# Shaping a helical minibinder against a Fromanvirus Gp84-like protein

A tryptophan stands on a strand of the target, offering a binder both a broad aromatic face and a hydrogen bond donor. The target is a Gp84-like domain-containing protein from an unclassified Fromanvirus, and the sequence used here may be just one domain of it. The binder is a helical miniprotein of 94 residues. All structures and binding effects described here are computed, and none is measured in a laboratory.

Target: MYQLTLTKHHDPDGTLVVTGDSITKLLEAMNEAADRHGYYTTWIEPRSHGNIFRLDDDTEPVGAWEVSKL

Starting binder: DDDDDDDDDDDEELAIAFMFVRRDLRLAKHKFRRAASSGSERDIRRFYLQLERLRYLLERLYSFKNVSESARRSISRFAEKVAEFERLYRRLRQ

The two are predicted to dock like this:
């Protein structure tokens, strides 16, 4: 069981938590949602974390994602 | 493959890595097109930062052990694309 946590750098109350049995499926769902909302994600560590950027202004990250094992 | 090596984590991690490769390559193309069209320093820097991310991904891909022949070919193709984007970046700097 894994937990994907998405945080916003300027709004910690906007933290979103999703759980699932597969890291790959969690990340696929995250990336699909990011595409729909005009964001993209980066991979800093496989299976652990990365940054979230706006597609139209990606000079600084607007958030981060992290996978942890429950 | 249960006998000796712990290859299952590498297979899943490799799939995750290629998921990001595909998305980051698409974004690099978009950032190149924007930089080439605008010529602005901001867009050229954004394209450069995307190249840094591609190089990081390539380095991580080279760290996988016991990859299949198909995976090795995919990594080589990705390396060729990174080299192409590096050449495009140098042209933009001129």
């Amino acid at each position: 069981m894994y937990q994907l946590t998405l945080t916003k750098h300027h709004d910690p109350d906007g933290t979103l938590v999703v759980t699932g049995d597969s890291i790959t499926k969690l990340l696929e769902a995250m990336n699909e949602a990011a595409d729909r909302h005009g964001y993209y994600t980066t991979w800093i560590e496989p299976r652990s974390h990365g940054n979230i950027f706006r597609l139209d202004d990606d000079t600084e990250p607007v958030g981060a994602w992290e996978v942890s094992k429950l | 493959d249960d006998d000796d090596d712990d290859d299952d984590d590498d297979d899943e991690e490799l799939a995750i890595a290629f998921m990001f490769v595909r998305r980051d390559l698409r974004l690099a193309k978009h950032k190149f097109r924007r930089a080439a069209s605008s010529g602005s320093e901001r867009d050229i820097r954004r394209f450069y930062l995307q190249l840094e991310r591609l190089r990081y991904l390539l380095e991580r891909l080279y760290s996988f052990k016991n990859v299949s022949e198909s995976a090795r070919r995919s990594i080589s193709r990705f390396a060729e694309k990174v080299a192409e984007f590096e050449r495009l970046y140098r042209r933009l700097r001129q």

That tryptophan is the target's Trp43. In the starting model, the binder's first helix lays Ile16, Met19 and Phe20 against a target helix bearing Ile23, Thr24, Leu27 and Glu28, and Phe20 also reaches Trp43. The binder's second helix meets Trp43 through Leu57 and Arg60. Salt bridges flank this core, with the target's Arg47 at one end and its Asp58 at the other.

Each mutant carries one edit to the binder and is compared with the template, meaning the best design so far.

## From Tyr40 to Trp43

The first mutant carries K31F, and predicted affinity rises. Lys31, on the binder's first helix, forms a salt bridge with the target's Asp58, whereas Phe31 rests against the target's Tyr40. Pairing aromatic rings may be worth more than an exposed charge pair that competes with water. Other contacts shift too, including a new hydrogen bond from the binder's Asp24 to Trp43. This mutant becomes the template.

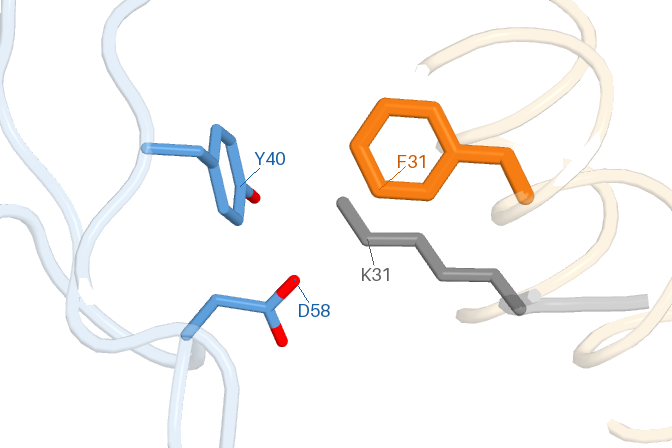
K31F beside the target's Tyr40 and Asp58, with the old side chain in gray, the new one in orange and target residues in blue. These views use one predicted model apiece and draw its polar contacts as dashes; the text counts only contacts that most of the models share.

With D24E, predicted affinity falls. The binder's Glu24 keeps the hydrogen bond that aspartate makes to the target's Trp43, and also lies against that residue. The added contact brings no benefit, perhaps because a longer, more flexible side chain costs more to hold in place. Asp24 stays.

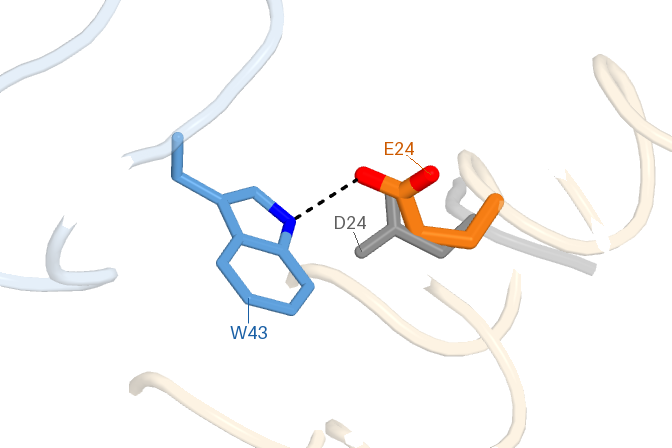
D24E next to the target's Trp43.

R53F, on the binder's second helix, sends predicted affinity down sharply. In the template, Arg53 lies along the target's Thr42 and Trp43. A phenyl ring might seem a natural partner for tryptophan, but this mutant yields no reliable model of the complex, so its contacts cannot be interpreted. Arginine is kept.

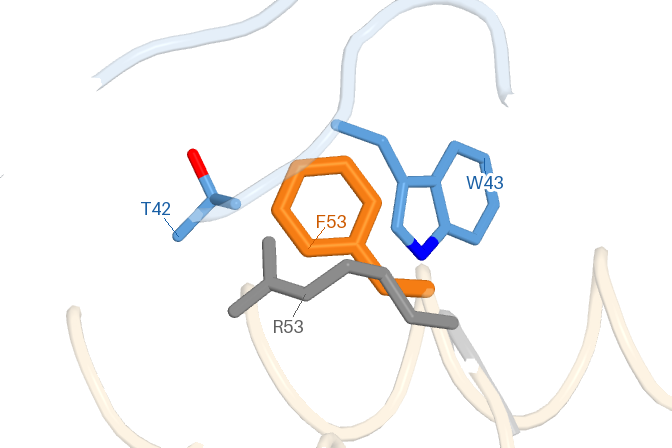
R53F with the target's Thr42 and Trp43.

## The Arg47 loop and the target helix

Predicted affinity falls steeply with E13L. Glu13, early in the binder's first helix, sits against the target's Arg47 and forms a salt bridge with it. Leucine cannot pair with that charge, which is a plausible cause, although the mutant's placement on the target is too uncertain to confirm it.

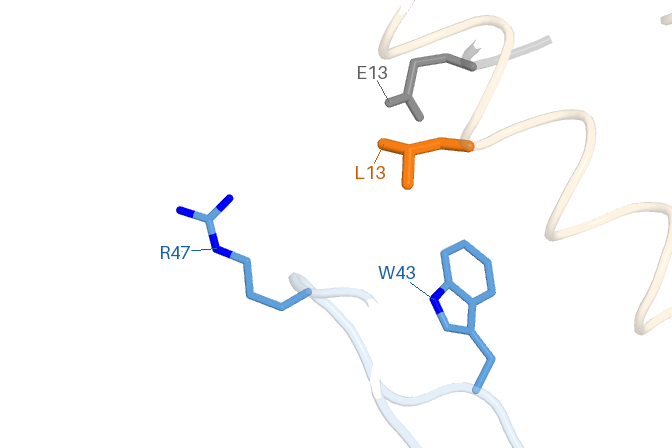
E13L near the target's Trp43 and Arg47.

Next door, E12R lowers predicted affinity. The binder's Glu12 only grazes the target's Ile23 and Arg47 in this template, yet the arginine mutant finds no dependable binding arrangement. Bringing a positive charge near Arg47 may be unfavorable even from a position with little direct contact. The template is unchanged.

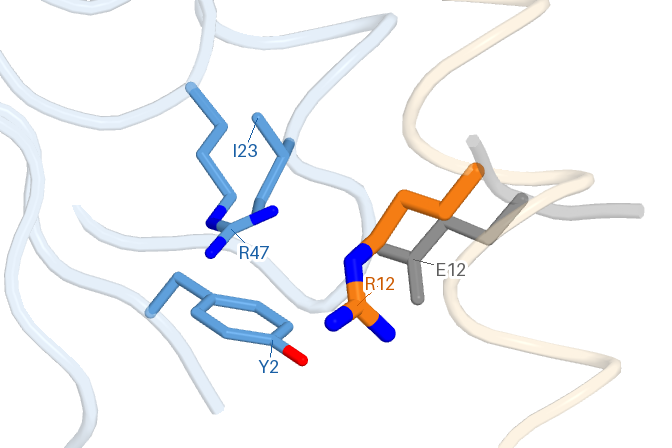
E12R with the target's Tyr2, Ile23 and Arg47.

M19V raises predicted affinity. The binder's Met19 and its replacement both touch Thr24, Leu27 and Glu28 on the target helix, so the partners alone do not explain the gain. Valine may cover the same patch with less bulk and less flexibility to give up. The template now carries K31F and M19V.

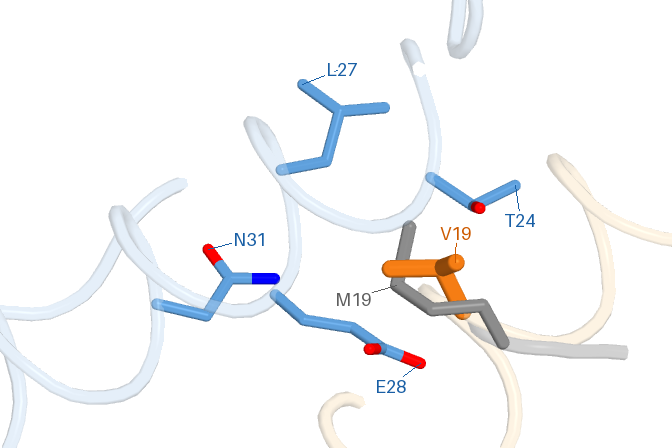
M19V against the target's Thr24, Leu27, Glu28 and Asn31.

## The Leu55 loop and the middle of the site

For H30E, predicted affinity goes up. His30, on the binder's first helix, leans on the target's Leu55, while Glu30 makes no lasting contact. The binder's Arg34 takes over at Leu55 and gives up a salt bridge to Asp58, and its Arg46 moves a hydrogen bond from the backbone of Asp58 to that of Leu55. The benefit may therefore come from neighbors settling differently against this loop. H30E joins the template.

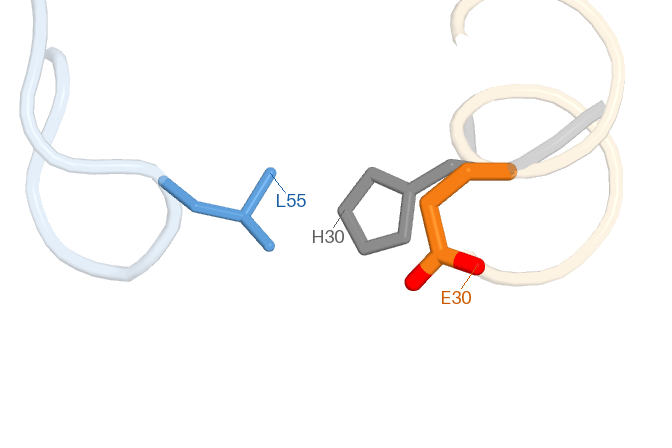
H30E beside the target's Leu55.

R53V brings a large fall in predicted affinity. Valine loses the hold that the binder's Arg53 has on the target's Thr42 and Trp43, and farther away the binder's Glu12 and Glu13 lose their salt bridges to Arg47. Since phenylalanine also fares badly, the position seems to need something hydrophobicity does not supply, perhaps arginine's long reach and flat, charged tip.

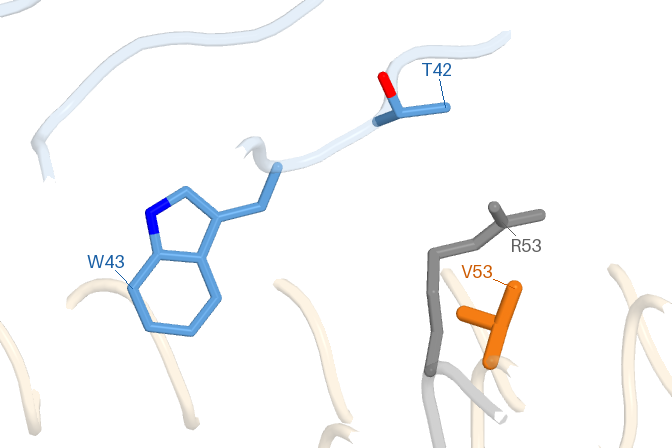
R53V with the target's Thr42 and Trp43.

Predicted affinity drops a long way with V19I. The binder's Ile19 meets the same target residues as valine, Thr24, Leu27 and Glu28, and its Ile16 gains contact with Leu27. These contacts do not account for so large a loss. Space may be tight: methionine can bend aside, while branched isoleucine has less freedom to place its extra carbon. Val19 remains.

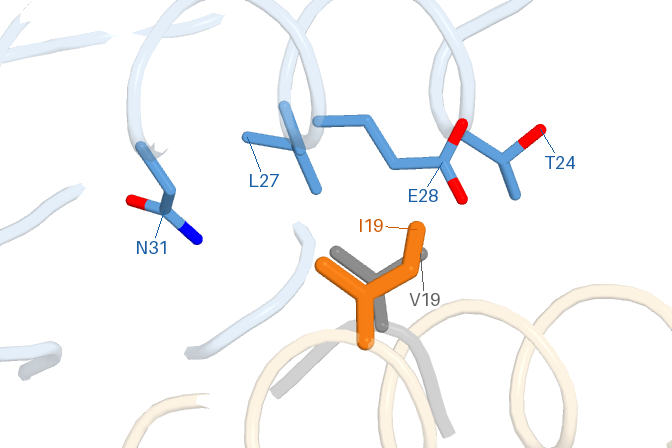
V19I against the target's Thr24, Leu27, Glu28 and Asn31.

A15G makes predicted affinity fall. Alanine and glycine alike only brush the target's Thr24, so the interface offers little explanation. Glycine generally favors helices less than alanine does, and it may loosen this turn of the binder's first helix.

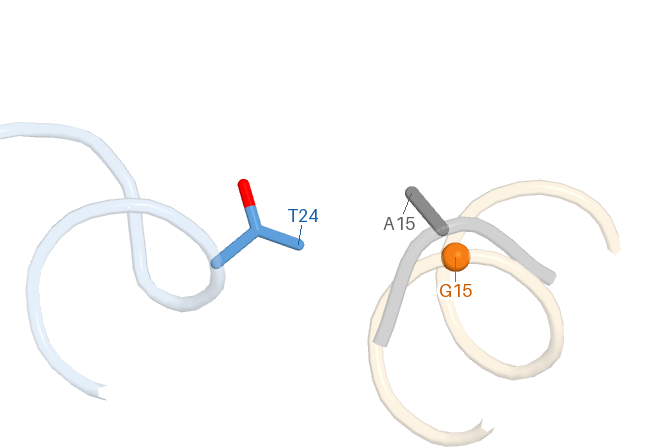
A15G near the target's Thr24.

After R23V, predicted affinity is about the same. The binder's Arg23 hydrogen-bonds to the target's Asn31 and Thr41 and touches Asn31 and Tyr40, whereas valine keeps only nonpolar contact with Asn31. The salt bridges to the target's Arg47 also disappear, while the binder's Ile16 gains Leu27 and Trp43. New packing may offset the polar losses. With no clear gain, the template keeps Arg23.

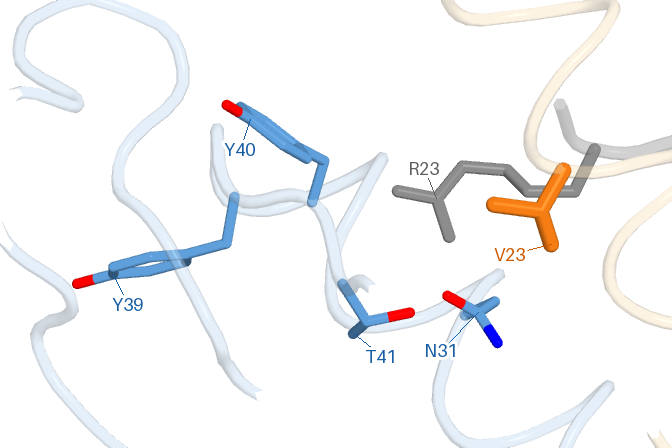
R23V among the target's Asn31, Tyr39, Tyr40 and Thr41.

## Around Tyr2 and Arg47

E13D leaves predicted affinity essentially level. The binder's Glu13 pairs with and rests on the target's Arg47, but also comes close to the like-charged Glu45. Aspartate keeps the salt bridge and sheds both the packing and the close approach to Glu45. Set beside the leucine mutant, this suggests that charge matters more than length here. Glu13 is retained.

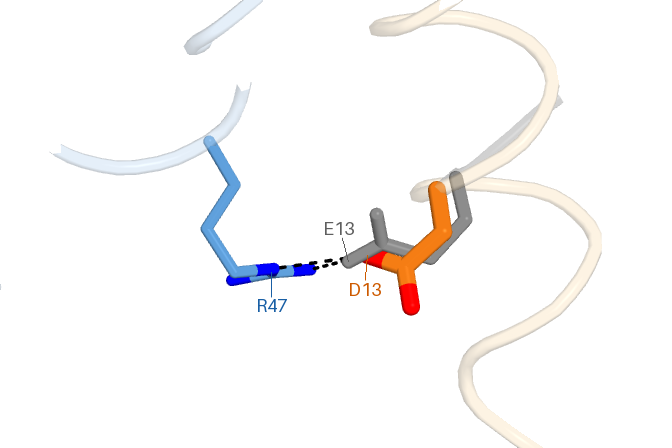
E13D next to the target's Arg47.

With E12L, predicted affinity declines. In the present template, the binder's Glu12 hydrogen-bonds to the target's Tyr2, touches Ile23 and forms a salt bridge with Arg47. Leucine touches Tyr2 and Ile23 but can make neither polar interaction, and the binder's Glu13 also leaves Arg47. Nonpolar contact appears to be a poor substitute at this edge.

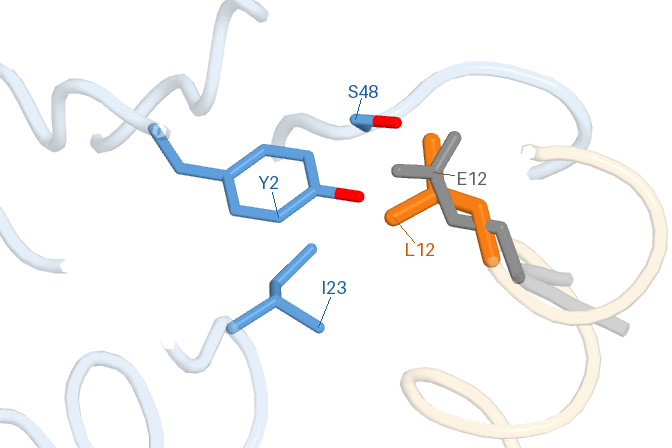
E12L with the target's Tyr2, Ile23 and Ser48, the old binder being laid onto the new pose.

A17G gives a rise in predicted affinity. Neither alanine nor glycine at this position of the binder's first helix keeps a stable contact with the target, but the neighboring Ile16 now reaches the target's Leu27. Removing a methyl group may let the helix settle a little differently, though the contacts leave the cause open. Unlike A15G, this glycine edit is carried forward, joining K31F, M19V and H30E.

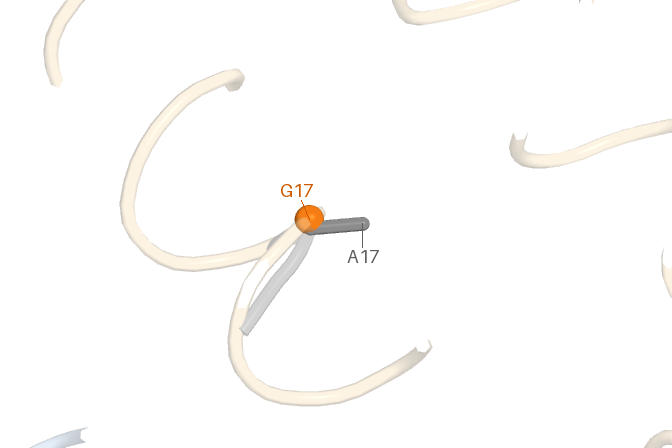
A17G, with no target residue close enough to be drawn.

E12D reduces predicted affinity. Aspartate keeps the hydrogen bond that the binder's Glu12 makes to the target's Tyr2, but loses Ile23 and the salt bridge to Arg47, and the binder's Glu13 slips off Arg47 as well. Arginine, leucine and aspartate all rank below glutamate here, suggesting that position 12 needs both negative charge and reach.

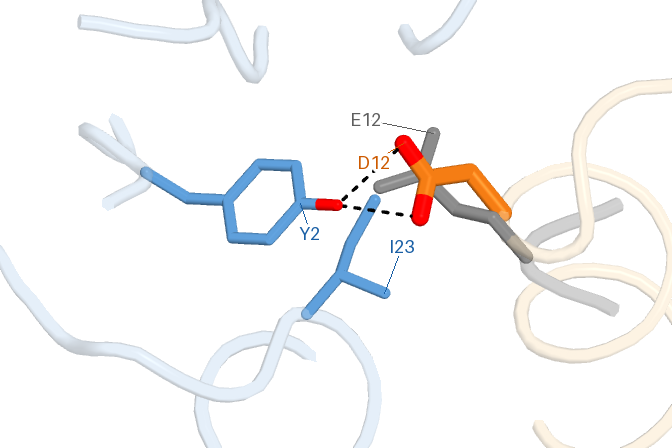
E12D with the target's Tyr2 and Ile23, the old binder being laid onto the new pose.

## Trp43 and its surroundings

Predicted affinity goes down with Y56V. Tyr56, on the binder's second helix, rests on the target's Trp43, while the smaller valine leaves it and only skims Glu45. The salt bridges from the binder's Glu12 and Glu13 to Arg47 are lost too. Tyrosine's ring probably helps seat the binder over Trp43.

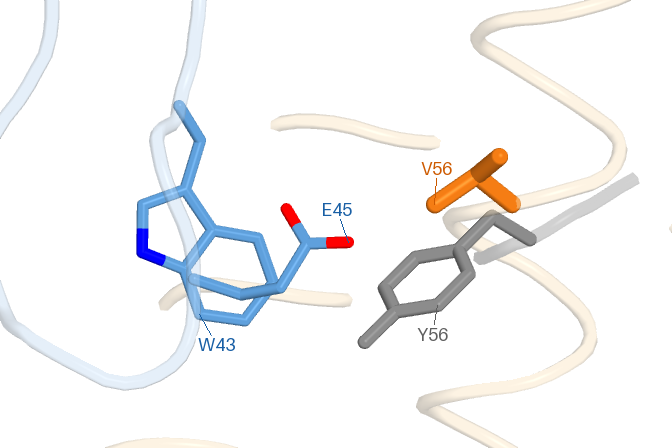
Y56V beside the target's Trp43 and Glu45.

I16M causes a steep fall in predicted affinity. The binder's Ile16 fits among the target's Ile23, Leu27, Pro46 and Arg47. Methionine keeps Ile23 and Leu27 but trades Pro46 and Arg47 for Trp43, Ser48 and Trp65, while the binder's Glu12 and Glu13 lose their salt bridges. Similar shifts occur in milder mutants, so they do not fully explain the size of the fall. Isoleucine's compact, branched shape may simply fit better.

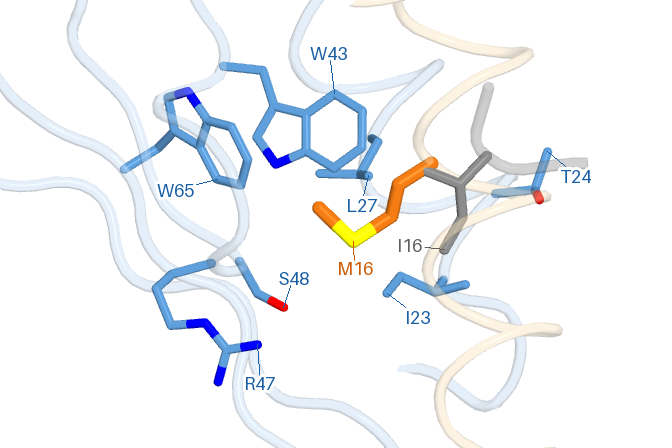
I16M among the target's Ile23, Thr24, Leu27, Trp43, Arg47, Ser48 and Trp65.

E13L, now made on the current template, again lowers predicted affinity greatly. This time the contacts can be read: the binder's Leu13 turns to the target's Trp43 and abandons Arg47, which also loses the binder's Glu12 and Ile16. Escaping the like charge of Glu45 does not compensate. Because aspartate is tolerated, the missing negative charge is the likeliest cause.

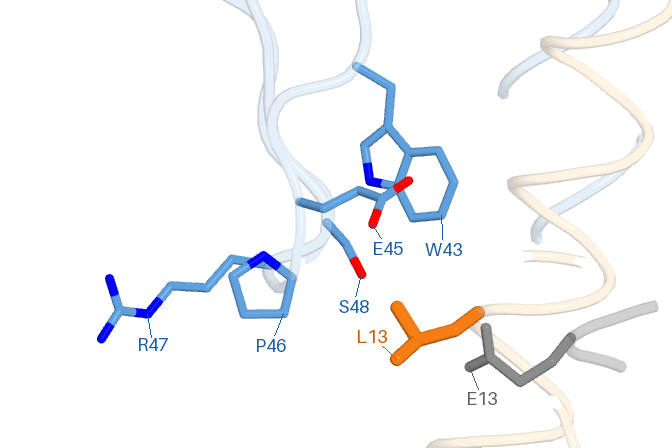
E13L with the target's Trp43, Glu45, Pro46, Arg47 and Ser48.

Under Y56R, predicted affinity falls. Arginine could in principle pair with the target's Glu45, but it makes only glancing contact there and gives up tyrosine's place on Trp43. The binder's Glu12 also loses its bonds to Tyr2 and Arg47. As with valine, losing the ring against Trp43 probably contributes, and Tyr56 stays.

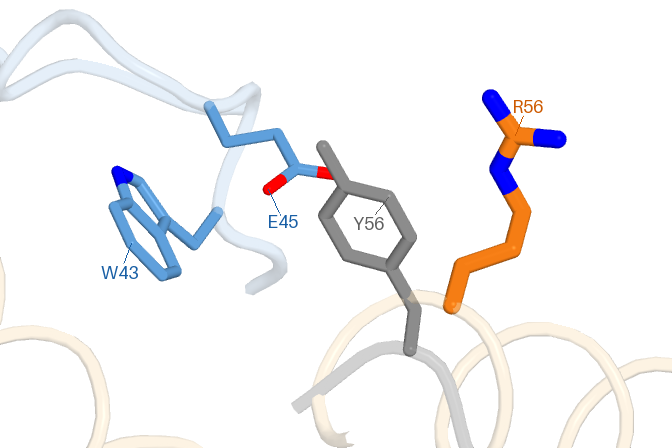
Y56R beside the target's Trp43 and Glu45.

## The whole interface

The best design overall combines A17G, M19V, H30E and K31F. Its predicted affinity is far above that of the starting binder, and its interface is modelled with confidence.

Final binder: DDDDDDDDDDDEELAIGFVFVRRDLRLAKEFFRRAASSGSERDIRRFYLQLERLRYLLERLYSFKNVSESARRSISRFAEKVAEFERLYRRLRQ

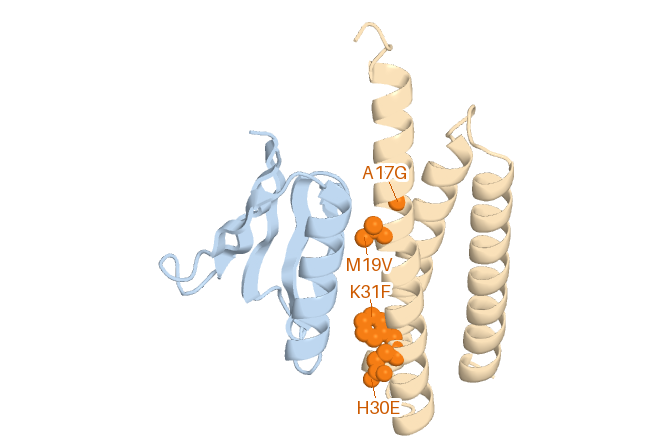
The final complex, with the target in pale blue, the binder in pale orange and side chains that differ from the start as orange spheres.

The predictions favor a binder that surrounds the target's Trp43, with a short acid at position 24 for the hydrogen bond, arginine at 53 and tyrosine at 56. The binder's Phe20 and Leu57 also touch Trp43, though neither is tested by an edit. Against the target helix, the preference is for closely fitted hydrophobic residues, isoleucine at 16 and valine at 19.

The two ends of the site call for different chemistry. Near the target's Arg47, the predictions favor glutamate at binder position 12 and either acid at 13. Near its Tyr40 and Leu55, they favor phenylalanine at 31. Glu30 and Gly17 seem to help indirectly, while position 23 accepts arginine or valine.

The changes they disfavor are removing or reversing the negative charges facing Arg47, shortening Glu12, lengthening Asp24, replacing Arg53 or Tyr56, and putting glycine at 15. Swaps that look conservative need care as well, since methionine at 16 and isoleucine at 19 both carry a large predicted cost.